The target is an ABM domain-containing protein from Myxococcota.

Target sequence: MANMVIAVYRPREGHEARLLEVVREHVPALRRLGLATARPPVVLRAKDGSLLEIFEWVSAEAVEKAHHHPEVQKLWARFEEVCEWTPLGALEEAKVPFSHFDLVEF

Starting nanobody, numbered sequentially along its chain: QVQLVESGGGLVQAGGSLRLSCAASGRISSILLMGWFRQAQGKEREFVATITWSGGSTYYTNSVKGRFTISRDDATNTVYLQMNSLKPEDTAIYYCAAANWEGPLRALKPEMVLYWGQGTQVTVSS

All structures and outcomes here come from computed predictions, and none from measurement.

## Mutant 1: E102D and M112F

Two CDR3 swaps, E102D and M112F, are expected to enhance affinity over the starting nanobody. E102 rests against target W57 and V63, whereas the shorter aspartate keeps the charge and hydrogen-bonds to target W57. M112 has no steady partner, but phenylalanine lies against target W85 and P87, ring surfaces that suit an aromatic side chain.

Elsewhere, hydrogen bonds form to target E64 and Q73, while packing against target A60 and a bond to target H67 are lost. Either swap could supply the gain, and both enter the working design.

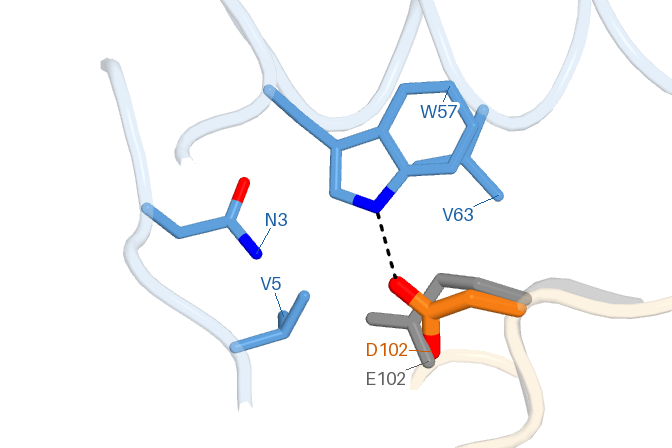
E102D beside target W57 and V63, with the old side chain gray, the new one orange and target residues blue. Throughout, dashed lines are the polar contacts of just the one model drawn; the text follows the consensus of the predictions, so the two can differ.

## Mutant 2: S54F, G55R and P104W

Combining S54F and G55R in CDR2 with P104W in CDR3 is predicted to diminish binding sharply. No reliable complex emerges, so only the old contacts offer clues. The G55 backbone bonds to target E64, and P104 nestles against target W76, E80 and W85. Much larger residues may not fit these sites.

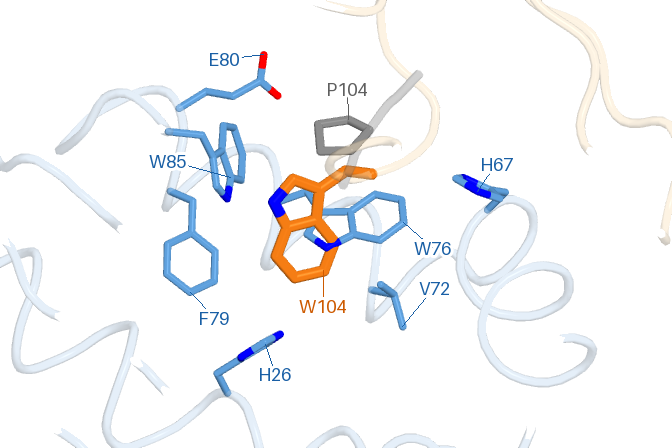
P104W laid onto the working design's pose, near target W76, E80 and W85.

## Mutant 3: L32I and D102F

L32I in CDR1, together with D102F, is expected to reduce affinity greatly. Nonpolar contact actually grows: I32 meets target A60 and V63, and F102 covers target V5, W57 and V63. However, phenylalanine cannot make the aspartate's hydrogen bond to target W57, and binder G55, S57 and R106 also lose bonds. The added packing and a new bond from binder S54 apparently fail to compensate.

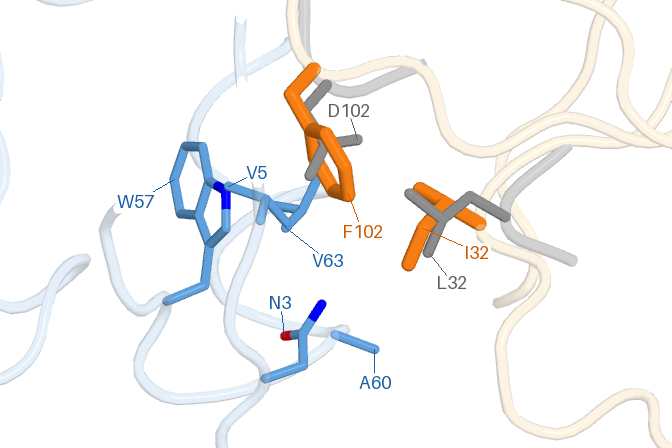
D102F and L32I with target V5, W57, A60 and V63.

## Mutant 4: L32F, G103N and F112Y

The swaps L32F, G103N and F112Y are predicted to diminish binding severely, and the nanobody cannot be placed with confidence. In the working design, L32 only grazes target A60, G103 skims target H67 and W76, and F112 lies against target W85 and P87. Each swap adds bulk, so crowding is plausible, but its location is unknown.

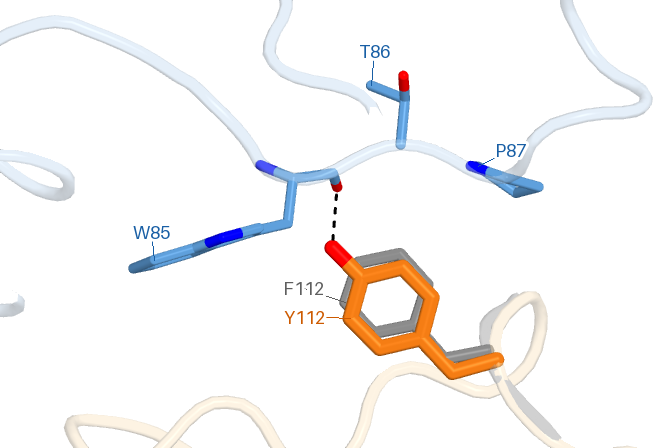
F112Y beside target W85, T86 and P87.

## Mutant 5: L32R, T52N and D102Y

Introducing L32R, T52N and D102Y is expected to reduce affinity substantially. R32 finds no lasting partner, and N52 preserves the threonine's hydrogen bond to target E64. Y102 touches target A60 in place of bonding to target W57, while binder W101 and F112 both lose contact with target W85. This suggests an unsettled CDR3, despite new contacts at target H67.

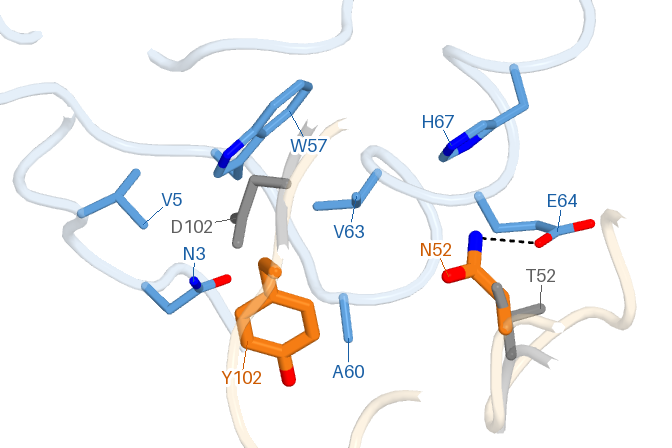
D102Y and T52N with target W57, A60, E64 and H67.

## Mutant 6: G55P and S57Y

Within CDR2, G55P and S57Y are predicted to diminish binding. Both original residues hydrogen-bond to target E64, and S57 also bonds to target H68. Their replacements simply lean against that histidine. Although the nanobody gains contacts with target H67, this helix seems better served by small hydrogen-bonding residues at these two positions.

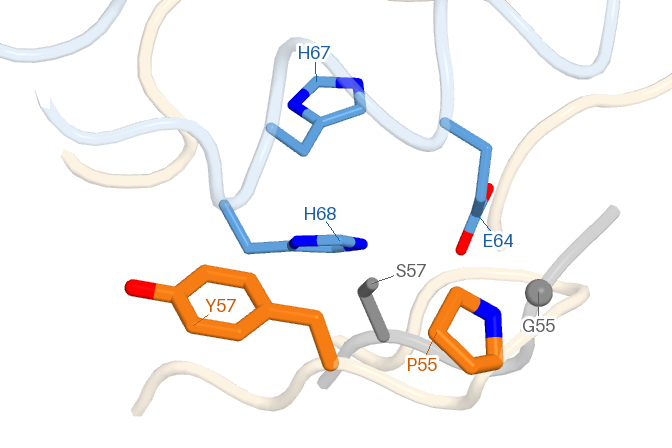
S57Y and G55P near target E64, H67 and H68.

## Mutant 7: S54M and D102L

Pairing S54M with D102L is expected to reduce affinity steeply. Methionine settles against target A60 and E61, which serine only brushes. Leucine, similar to aspartate in shape but nonpolar, loses both the bond and the packing with target W57 and scarcely reaches target N3 and V63. The missing polar anchor is the likelier cause, though neither swap is tested alone.

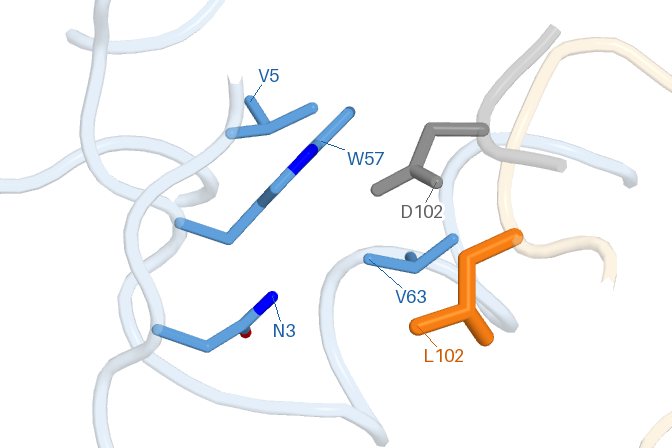
D102L among target N3, V5, W57 and V63.

## Mutant 8: I28T, T52H and G56R

Together, I28T in CDR1 and T52H and G56R in CDR2 are predicted to boost binding. T52 hydrogen-bonds to target E64; histidine instead lies against target E64 and H67 and bonds to the latter, its ring offering both a flat surface and polar nitrogens. Binder L32 and L33 also gain contacts along this helix, while A107 leaves target W85.

Position 28 has no steady contact and position 56 remains marginal, making H52 the most plausible contributor. All three swaps join the working design.

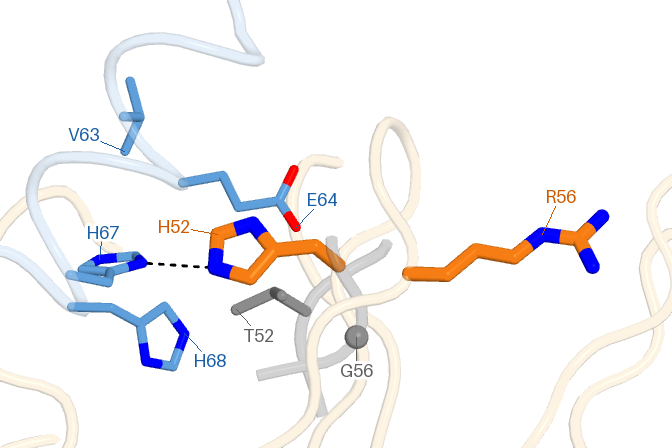
T52H and G56R with target V63, E64, H67 and H68.

## Mutant 9: D102M and L105Q

The CDR3 swaps D102M and L105Q are expected to reduce affinity greatly, and no dependable binding arrangement is found. Methionine removes the carboxylate that bonds to target W57, and glutamine puts a polar amide where leucine rests against target H67. Either change could loosen the loop's hold.

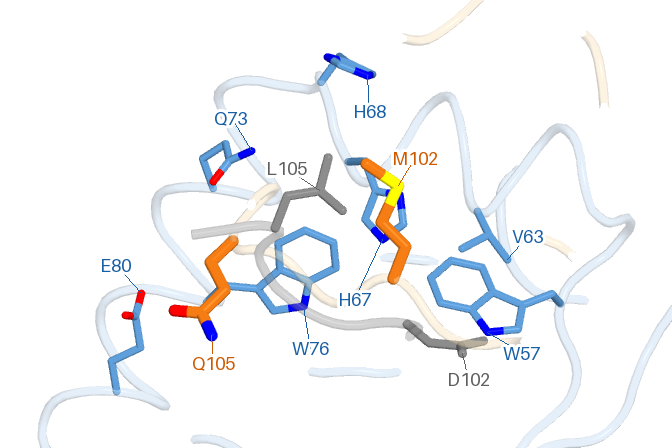
D102M and L105Q superimposed on the working design's pose, near target W57, V63 and H67.

## Mutant 10: L32Y, S54N and L105R

Making L32Y, S54N and L105R at once is predicted to diminish binding drastically. The new contacts are too uncertain to read. Beforehand, L32 meets target A60 and V63, S54 meets target E61, and L105 meets target H67. Larger, more polar replacements for the two leucines may disrupt this close fit.

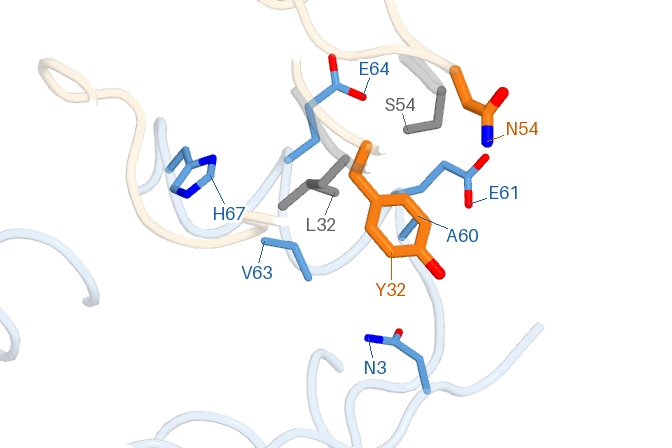
L32Y and S54N overlaid on the working design's pose, beside target A60, E61 and V63.

## Mutant 11: H52S and L105P

H52S with L105P is expected to reduce affinity markedly. Serine bonds to target E64 but gives up the histidine's packing and its bond to target H67. P105 still touches that residue, while binder L32 loses target A60. Removing the histidine ring is a reasonable explanation, although proline may also constrain CDR3 unfavorably.

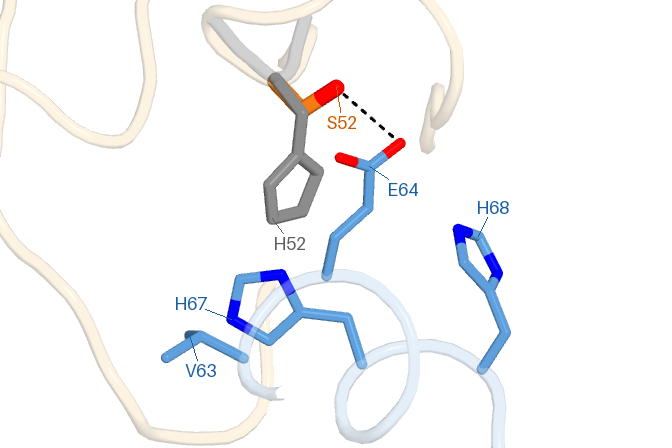
H52S facing target V63, E64, H67 and H68.

## Mutant 12: L33F and S54Y

Two aromatic swaps, L33F in CDR1 and S54Y in CDR2, are predicted to diminish binding sharply. F33 keeps the contact with target H67, Y54 keeps target E61 and adds A60, and binder A107 regains target W85. The contacts do not explain this result.

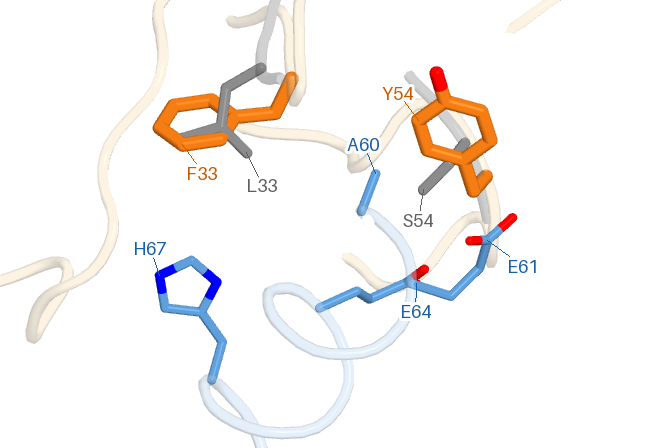
S54Y and L33F with target A60, E61, E64 and H67.

## Mutant 13: G55A and S57F

G55A and S57F are expected to reduce affinity. Alanine touches target E64 but lacks the glycine's backbone bond to it. F57 retains the serine's backbone bond and its packing against target E64 and H68, yet has no hydroxyl for the side-chain bond. As in mutant 6, lost hydrogen bonding around the glutamate appears costly.

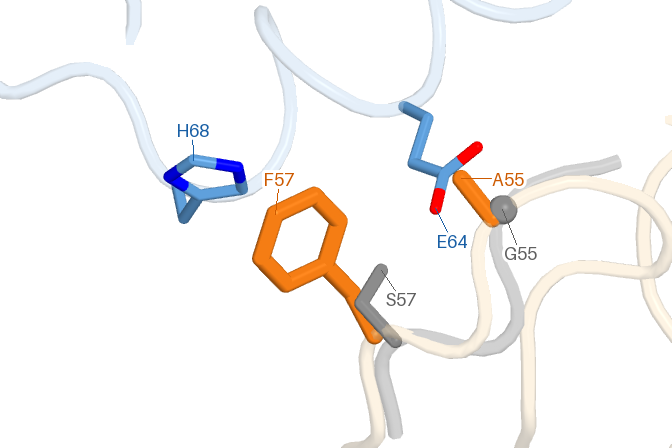
S57F and G55A beside target E64 and H68.

## Mutant 14: H52T and D102G

The reversion H52T, combined with D102G, is predicted to diminish binding severely. Threonine still touches target H67 but bonds to target E64 instead. Glycine, lacking a side chain, loses the bond to target W57 and makes only faint contact. Binder S54 also gains bonds to target E64 as S57 loses them. Weakening CDR2 and CDR3 anchors together may account for the drop.

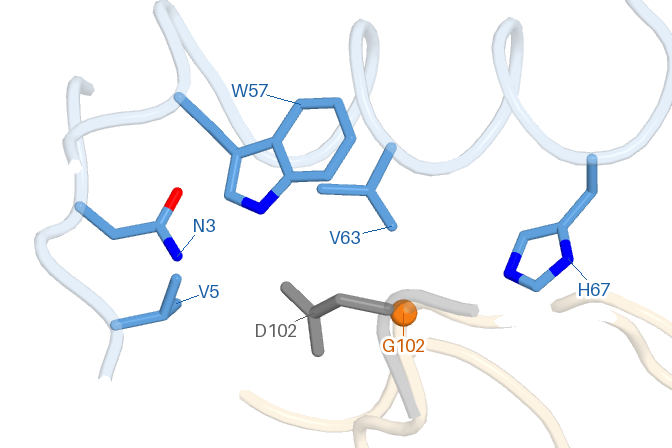
D102G near target W57, V63 and H67.

## Mutant 15: S54P, T58V and R106V

The set S54P, T58V and R106V is expected to reduce affinity. In CDR3, R106 forms a salt bridge with target E80 that short, neutral valine cannot replace. P54 adds contact with target A60, and position 58 loses its slight touch on target H68. Binder H52 also loses its bond to target H67, so the salt bridge may be only part of the cost.

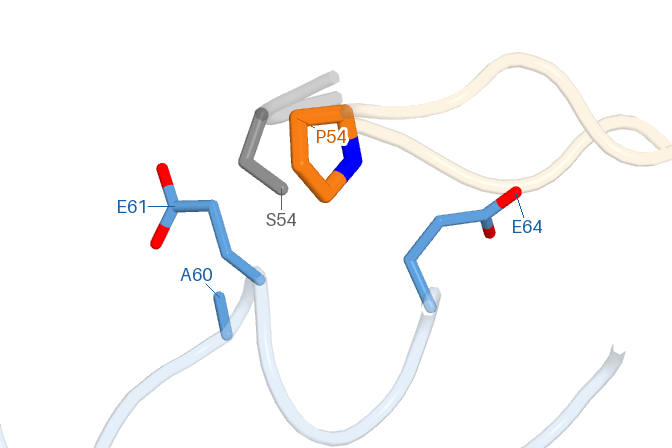
S54P beside target A60, E61 and E64.

## Mutant 16: S57R and L105F

S57R alongside L105F is predicted to diminish binding greatly, leaving no trustworthy model of the complex. Arginine might seem a natural partner for target E64, but serine already engages that residue through both backbone and hydroxyl. A long side chain may not fit there, and phenylalanine could crowd target H67, where L105 rests.

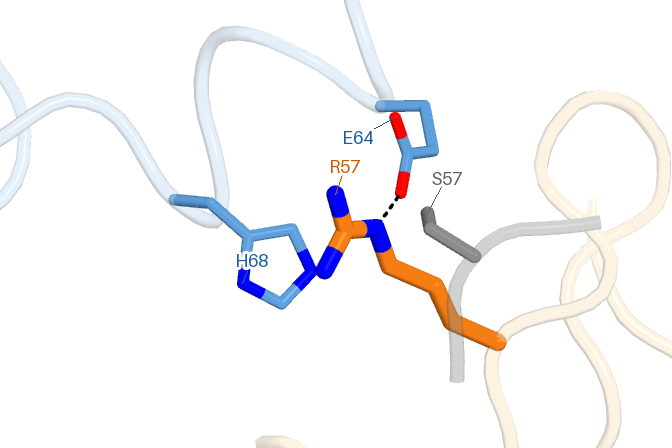
S57R with target E64 and H68.

## Mutant 17: R56G and A99F

R56G and the CDR3 swap A99F are expected to enhance affinity. R56 hardly reaches target E64, whereas the restored glycine bonds to it through the backbone. Binder S54 also bonds to that glutamate and H52 gains target V63, although binder L33 and D102 shed some packing.

Glycine's flexibility may help CDR2 wrap around the glutamate. Position 99 has no steady target contact before or after, but an indirect effect remains possible. Both swaps are kept.

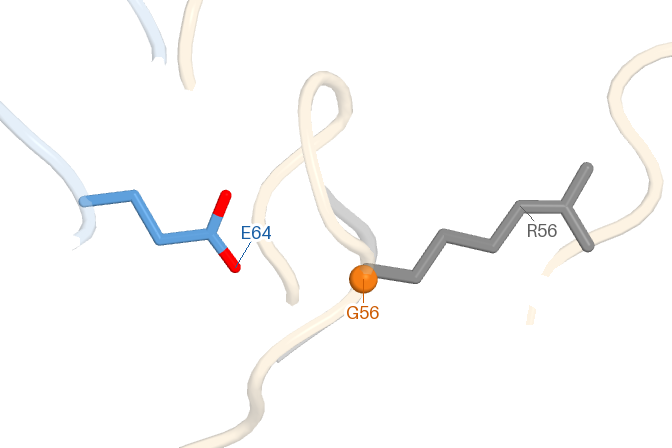
R56G beside target E64.

## The resulting design

Mutant 17 is the best design overall. Its net swaps, I28T, T52H, A99F, E102D and M112F, are predicted to boost binding far above that of the starting nanobody, and its interface is modelled with confidence.

Final sequence: QVQLVESGGGLVQAGGSLRLSCAASGRTSSILLMGWFRQAQGKEREFVATIHWSGGSTYYTNSVKGRFTISRDDATNTVYLQMNSLKPEDTAIYYCAAFNWDGPLRALKPEFVLYWGQGTQVTVSS

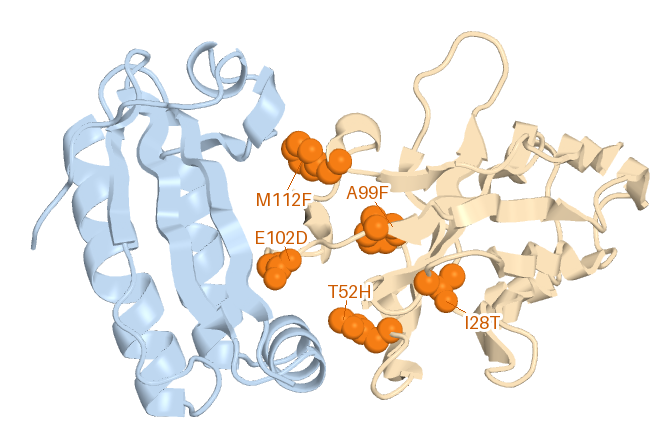
The final complex, with the target pale blue, the binder pale orange and side chains that differ from the start as orange spheres.

## What this target wants

Along the target helix bearing E64, H67 and H68, the predictions favor a compact CDR2 rich in hydrogen bonds. Binder S54, G55, G56 and S57 all bond to target E64, while H52 both bonds to and rests against target H67. Leucines at binder positions 32 and 105 add nonpolar contact with the same helix.

In CDR3, they favor a short hydrogen-bond acceptor, D102, facing target W57, and backbone bonds from W101 and G103 to target H67. The rings of binder W101, P104 and F112 gather around target W85. The salt bridge from R106 is absent from the final model, so its importance is uncertain.

The predictions argue against hydrophobic residues or glycine at binder position 102, larger residues at 54, 55 and 57, and replacing L32 or L105. Because every mutant combines swaps, these preferences are inferred from recurring patterns. The clearest is that added nonpolar contact does not appear to repay lost hydrogen bonds to target W57 and E64.